# Mutations in a minibinder against a RelE/ParE family toxin

The surface covered by the binder consisted mainly of β-strands, where a patch of valine, leucine and tyrosine side chains was bordered by acidic residues, a histidine and an arginine. It belonged to a bacterial RelE/ParE family toxin from a type II toxin-antitoxin system. All structures and outcomes described here were computed, and none was measured.

Target sequence: MPWSIVEHRSFKRSYKRLSNPAKLATNEAIGKIANNPGIGKTKVGTLTGLSVYKFKFQGQLFLIGYTLDTEVRLVYLEDIGSHQNFYRDLSR

Starting binder, 88 residues: MSPRDQLIQLLARLRDGLRRLQASIDKSKDEKLKKKLAKTYEKYEKDKKKLRHLISKGQGNDKIPDFEKIADDLEAYVDEAEAEVAAE

In silico complex, binder last:
């Protein structure tokens, strides 16, 4: 049974800036996360609790950052972006 | 929107409001304001935990208006806190 998805406003803003083909690829990735949130790589240190799922689209690497609430089976989509920009923003 | 979906959206609003409040606490240079904000943080954290527990038990549909008011109040409080910190 898939998990519930909630989009943080940072994710919504970044998603709106994606091209339509990139939005479609992102939607497929969101579906995979909803079916199995364990496919992302869990971060440690200052990013503790954050899971990151990578996917390629047209030769470019994209990342979805998300957090989980296992008690209510909820995925919070935190952000979406290219590999370089995504980690730069999170390391702040 | 189903009642469960409404409760989940309210939980997300409380989570977001508390994250913003924590950021205001972290940014503020006024120790008196930090203590005031931290006390309010603990109050709303309890509200969030209560809502989360209700959702996990499949309950809370009758409390949607109560949590809508709580979420509205928290968001208004944080809006003012952010403005106050920005003015420091």
């Amino acid at each position: 049974m898939p998990w519930s998805i909630v989009e943080h406003r940072s994710f919504k803003r970044s998603y709106k800036r994606l091209s339509n083909p990139a939005k479609l690829a992102t939607n497929e990735a969101i579906g995979k996360i909803a079916n199995n949130p364990g496919i992302g790589k869990t971060k440690v240190g200052t990013l503790t609790g954050l899971s990151v799922y990578k996917f390629k689209f047209q030769g470019q690497l994209f990342l979805i950052g998300y957090t989980l609430d296992t008690e209510v089976r909820l995925v919070y989509l935190e952000d979406i972006g290219s590999h370089q920009n995504f980690y730069r923003d999170l390391s702040r | 929107m189903s009642p469960r979906d409404q409760l989940i959206q309210l939980l997300a609003r409380l989570r977001d409001g508390l994250r913003r409040l924590q950021a205001s606490i972290d940014k503020s240079k006024d120790e008196k304001l930090k203590k005031k904000l931290a006390k309010t943080y603990e109050k709303y954290e309890k509200d969030k935990k209560k809502l989360r527990h209700l959702i996990s038990k499949g309950q809370g549909n009758d409390k949607i208006p109560d949590f809508e008011k709580i979420a509205d109040d928290l968001e208004a409080y944080v809006d003012e806190a952010e403005a106050e910190v920005a003015a420091e």

Binder helix 1 supplied most contacts, while helix 2 met target Asp69, Glu71 and Val72. Each candidate was compared with its parent, the best design up to that point. Residues belong to the binder unless identified as the target's.

## Candidate 1: Pro12, Leu15 and Gln20

Helix 1 received proline in place of Ala12, leucine in place of Arg15 and glutamine in place of Arg20. Ala12 had rested against target Val6, Arg15 had engaged target Thr67, Tyr76 and Glu78, and Arg20 had lain near target Arg9. Predicted affinity was far lower, and no reliable complex emerged. Proline may have distorted the helix, while leucine could not reproduce arginine's polar bonds.

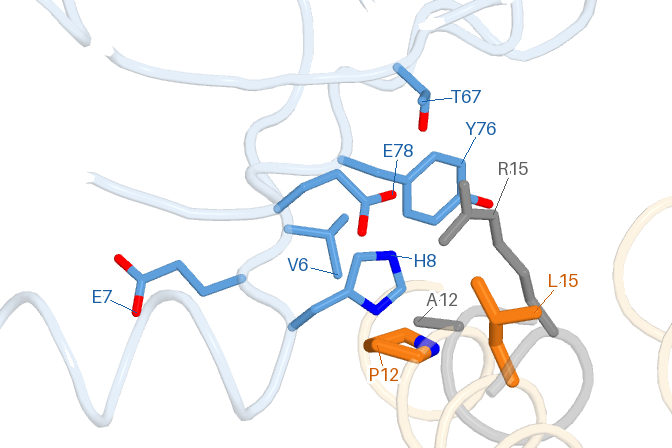
Leucine in place of Arg15 and proline in place of Ala12, with old side chains gray, new ones orange and target residues, including Val6, Tyr76 and Glu78, blue. In every panel, a dashed line is a polar contact in that particular model; some don't hold up in repeat predictions, and the text doesn't count them.

## Candidate 2: His15

The sole mutation was histidine in place of Arg15, which had hydrogen-bonded to target Thr67, leaned on target Tyr76 and formed a salt bridge with target Glu78. The modelled interface deteriorated sharply, leaving the binder's placement uncertain. Shorter and mostly neutral, histidine probably sacrificed a charge pair that this parent needed.

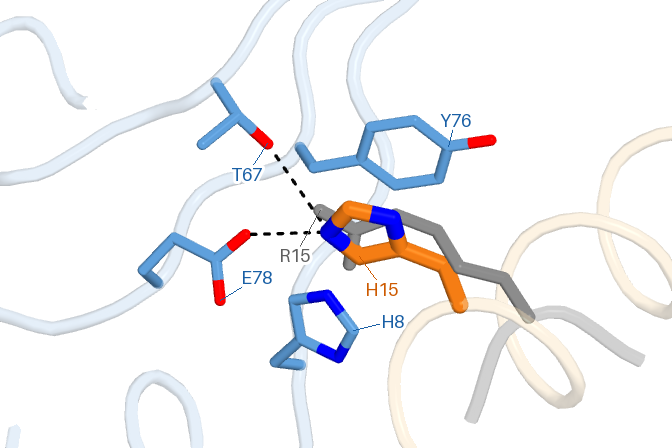
Histidine in place of Arg15, beside target His8, Thr67, Tyr76 and Glu78.

## Candidate 3: Ser11, Gln19 and Glu20

This candidate had serine in place of Leu11, glutamine in place of Arg19 and glutamate in place of Arg20. Leu11 had skimmed the target's hydrophobic patch, Arg19 had paired with target Glu78, and Arg20 had neighboured target Arg9. It was far inferior by the score, with no dependable pose. Lost hydrophobic cover or the lost salt bridge could have been responsible.

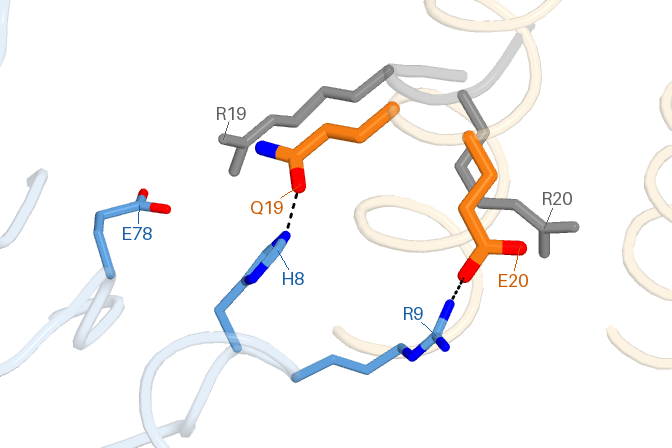
Glutamine in place of Arg19 and glutamate in place of Arg20, near target His8, Arg9 and Glu78.

## Candidate 4: Glu16 and Gln20

Glutamate in place of Asp16 accompanied glutamine in place of Arg20. Asp16 had hydrogen-bonded to target His8 and paired with target Arg9, close to the like-charged Arg20. Predicted affinity was lower. Glu16 kept the hydrogen bond but lost the salt bridge, and Gln20 only grazed target Arg9. That loss may have outweighed any relief of repulsion.

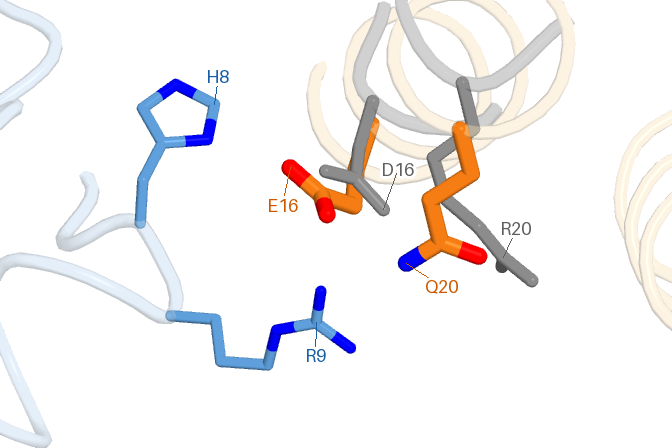
Glutamate in place of Asp16 and glutamine in place of Arg20, facing target His8 and Arg9.

## Candidate 5: His15, Arg27 and Phe48

Histidine in place of Arg15 was combined with arginine in place of Lys27 and phenylalanine in place of Lys48 on helix 2. Arg15 had contacted target Thr67, Tyr76 and Glu78, whereas neither lysine had a consistent partner. The candidate was superior by the score and became the parent.

His15 hydrogen-bonded to target His8 and Thr67 and lay against target Tyr76. Arg27 brushed target Ser91, and Phe48 lightly met target Asp69 and Tyr76. Elsewhere, Ala12, Asp16 and Arg52 gained packing, while Arg4 and Ser56 lost hydrogen bonds. Because His15 alone had been damaging, one or both accompanying mutations apparently compensated, perhaps by reseating the binder.

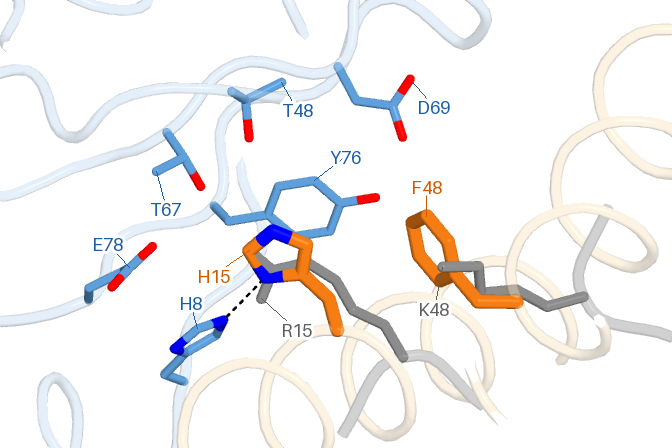
Histidine in place of Arg15 and phenylalanine in place of Lys48, with target His8, Thr67, Asp69 and Tyr76.

## Candidate 6: Arg11, Phe19 and Tyr27

The new parent received arginine in place of Leu11, phenylalanine in place of Arg19 and tyrosine in place of Arg27. Leu11 had bordered the hydrophobic patch, Arg19 had engaged target His8 and Glu78, and Arg27 had grazed target Ser91. Binding was much less likely by the model, which found no convincing arrangement. Charge beside the patch and removal of the Arg19 salt bridge were both plausible causes.

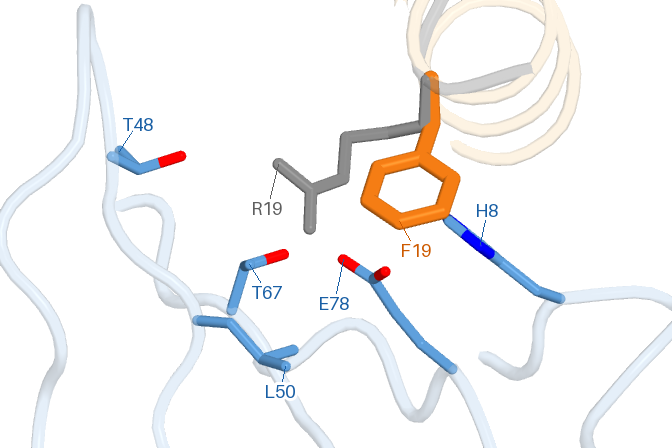
Phenylalanine in place of Arg19, overlaid on the parent's pose near target His8 and Glu78.

## Candidate 7: Val12, Asp23 and Ala56

The mutations were valine in place of Ala12, aspartate in place of Ala23 and alanine in place of Ser56. Ala12 had nestled against target Val6 and Tyr76, Ala23 had lacked a regular contact, and Ser56 had brushed target Glu71 and Val72. The set was predicted to be severely damaging, and no trustworthy pose remained. Branched valine may have crowded the close approach at position 12.

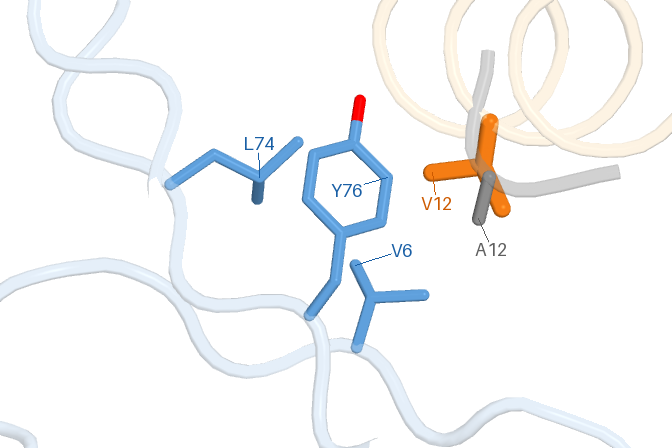
Valine in place of Ala12, opposite target Val6, Leu74 and Tyr76.

## Candidate 8: Asp11, Glu20 and Ser45

Aspartate in place of Leu11 came with glutamate in place of Arg20 and serine in place of Glu45. Leu11 had lightly touched target Asp69 and the hydrophobic patch, Arg20 had faced target Arg9, and Glu45 had no lasting contact. Predicted affinity was much lower, with the complex unresolved. Asp11 may have been repelled by target Asp69 and poorly suited to its nonpolar neighbours.

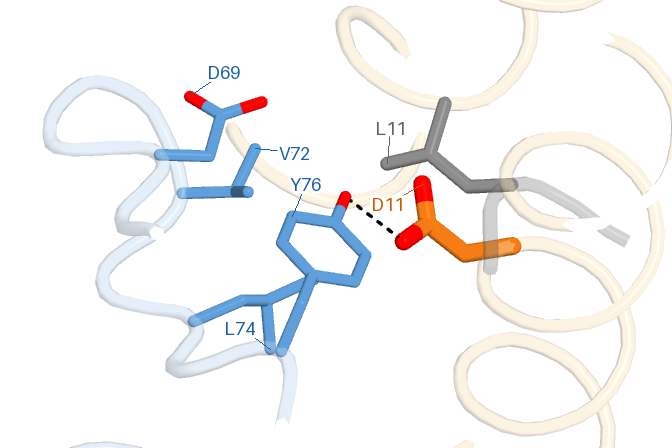
Aspartate in place of Leu11, among target Asp69, Val72, Leu74 and Tyr76.

## Candidate 9: Tyr19 and Phe52

This candidate carried tyrosine in place of Arg19 and phenylalanine in place of Arg52. Arg19 had formed a salt bridge with target Glu78, as had Arg52 with target Asp69 and Glu71. The modelled interface deteriorated greatly and had no well-defined geometry. The likely reason was that neutral rings could not complement these acidic sites.

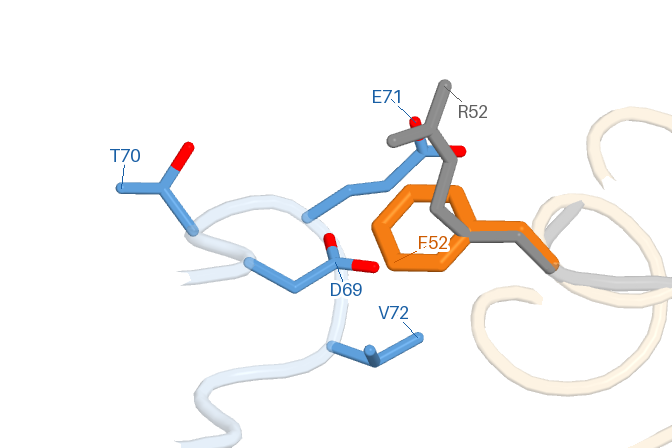
Phenylalanine in place of Arg52, superimposed on the parent's pose beside target Asp69, Glu71 and Val72.

## Candidate 10: Leu12, Leu19 and Leu79

Leucine was introduced in place of Ala12, Arg19 and Asp79. Ala12 had contacted target Val6 and Tyr76, Arg19 had met target His8 and Glu78, and Asp79 on helix 3 had just reached target Arg9. The result was far inferior by the score and could not be placed reliably. Crowding at position 12 and a missing salt bridge at position 19 may both have contributed.

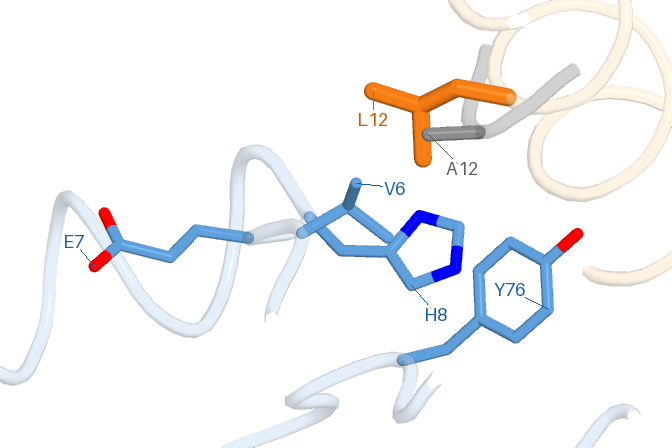
Leucine in place of Ala12, near target Val6, His8 and Tyr76.

## Candidate 11: Gly12

Glycine in place of Ala12 removed the methyl group that had sat against target Val6 and Tyr76. The mutation was predicted to be advantageous and was carried forward. Gly12 made only glancing contact with target Val6, His8 and Tyr76. Although glycine usually destabilizes helices, it may have eased a tight fit here, consistent with the poor results of every candidate bearing a residue larger than alanine there.

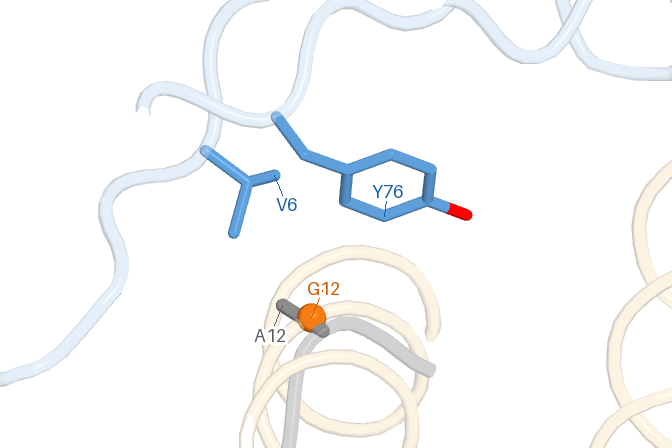
Glycine in place of Ala12, over target Val6 and Tyr76.

## Candidate 12: Glu15

Glutamate was tested in place of His15, which in this parent hydrogen-bonded to target His8 and rested on target Tyr76. By the model, the candidate was far less likely to bind. No credible complex was obtained, possibly because the new carboxylate was repelled by target Glu78.

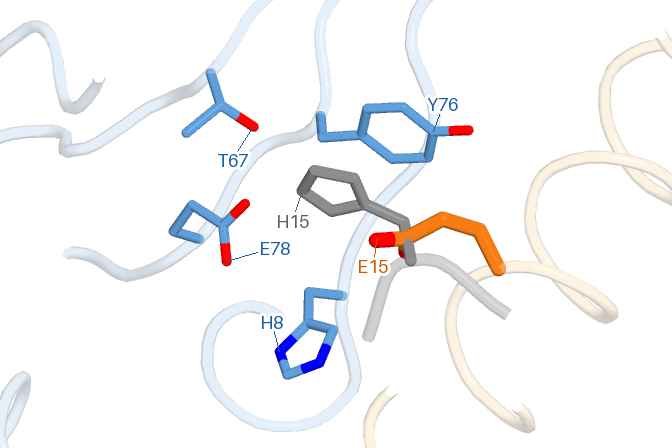
Glutamate in place of His15, alongside target His8, Thr67, Tyr76 and Glu78.

## Candidate 13: Glu8 and Met20

Glutamate in place of Ile8 was paired with methionine in place of Arg20. Ile8 had lain against target Leu74, and Arg20 near the positive charge of target Arg9. The modelled interface improved, making this the parent.

Glu8 retained the packing and added a hydrogen bond to target Ser4. Met20 settled against target Arg9, with which Asp16 gained a salt bridge and a hydrogen bond to the backbone. Relief of repulsion and the new bond from Glu8 could each have helped, but their effects were not separated.

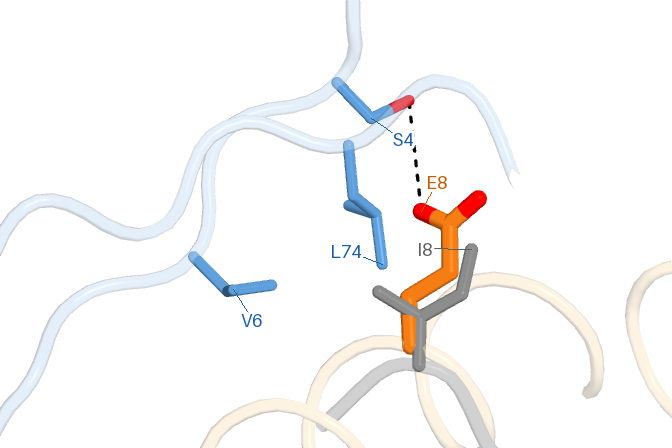
Glutamate in place of Ile8, next to target Ser4, Val6 and Leu74.

## Candidate 14: Arg11 and Ala56

Arginine in place of Leu11 and alanine in place of Ser56 altered two light contacts, the first with the hydrophobic patch and the second with target Glu71 and Val72. Predicted affinity was far lower, and the pose was uncertain. Such sparse contacts did not explain so large an effect, although arginine may have disturbed hydrophobic packing within the binder.

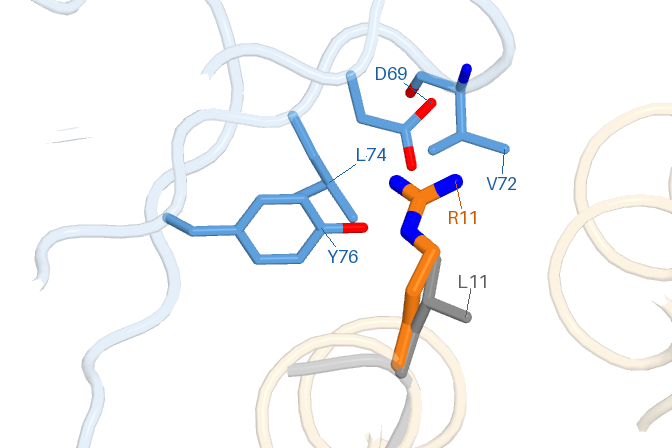
Arginine in place of Leu11, laid onto the parent's pose by target Asp69, Val72, Leu74 and Tyr76.

## Candidate 15: Ser16

Serine was placed at position 16 in place of aspartate, which had hydrogen-bonded to target His8 and Arg9 and paired with the latter's charge. The mutation was predicted to be tolerated, with little change, and the parent was retained. Ser16 still lay against target His8 and bonded to the backbone of target Arg9, suggesting that the salt bridge was dispensable in this parent.

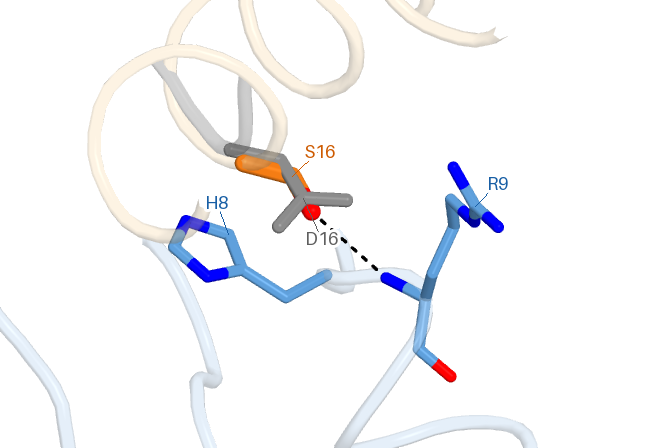
Serine in place of Asp16, beside target His8 and Arg9.

## Candidate 16: Gln8, Trp16 and Lys27

This candidate combined glutamine in place of Glu8, tryptophan in place of Asp16 and lysine in place of Arg27. Glu8 had contacted target Ser4 and Leu74, Asp16 had engaged target His8 and Arg9, and Arg27 had bonded to the backbone of target Arg92. It was about equal by the score and was not adopted.

Several polar bonds disappeared, but Gln8 stayed against target Leu74, and Trp16 covered target His8 and Arg9 while keeping a backbone hydrogen bond. Leu11 gained packing with target Tyr76, and Arg19 a hydrogen bond to target Thr67. These gains may have balanced the losses.

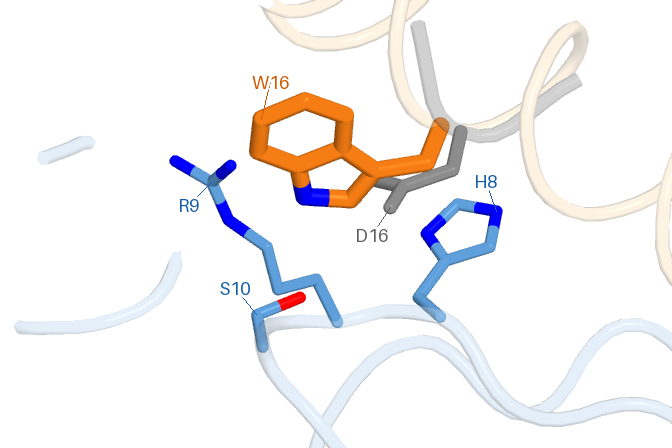
Tryptophan in place of Asp16, with target His8, Arg9 and Ser10.

## Resulting design and target preferences

Candidate 13 was the best overall, with predicted affinity far higher than the starting binder's and a confidently modelled interface. It carried Glu8, Gly12, His15, Met20, Arg27 and Phe48.

Final sequence: MSPRDQLEQLLGRLHDGLRMLQASIDRSKDEKLKKKLAKTYEKYEKDFKKLRHLISKGQGNDKIPDFEKIADDLEAYVDEAEAEVAAE

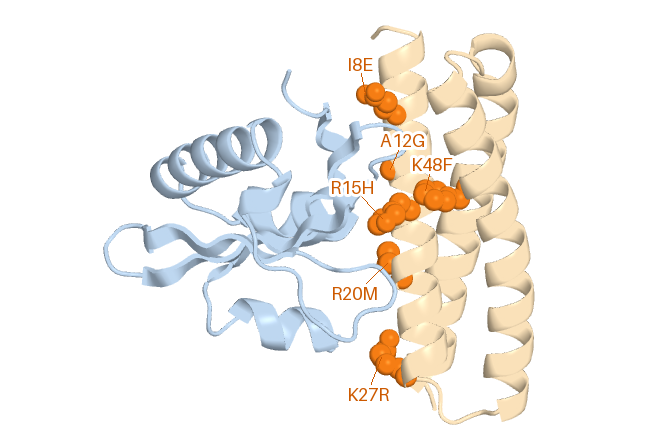
The final complex, with the target pale blue, the binder pale orange and side chains differing from the start as orange spheres.

The predictions favored a helix 1 with glycine at position 12, facing target Val6 and Tyr76, and leucine retained at position 11. His15 and Phe48 lay against target Tyr76, although histidine was favored only together with Arg27 and Phe48. Ile55 covered target Val72, and Glu8 combined packing with a hydrogen bond.

Around this patch, the preferred design set Arg19 against target Glu78 and Arg52 against target Asp69 and Glu71. Target Arg9 was met by neutral Met20 and acidic Asp16 and Asp79, though position 16 also accepted serine or, in combination, tryptophan. The predictions disfavored glutamate at position 15 and, on evidence from combined mutations, bulk or proline at 12, polar or charged residues at 11, and loss of the arginines at 19 and 52.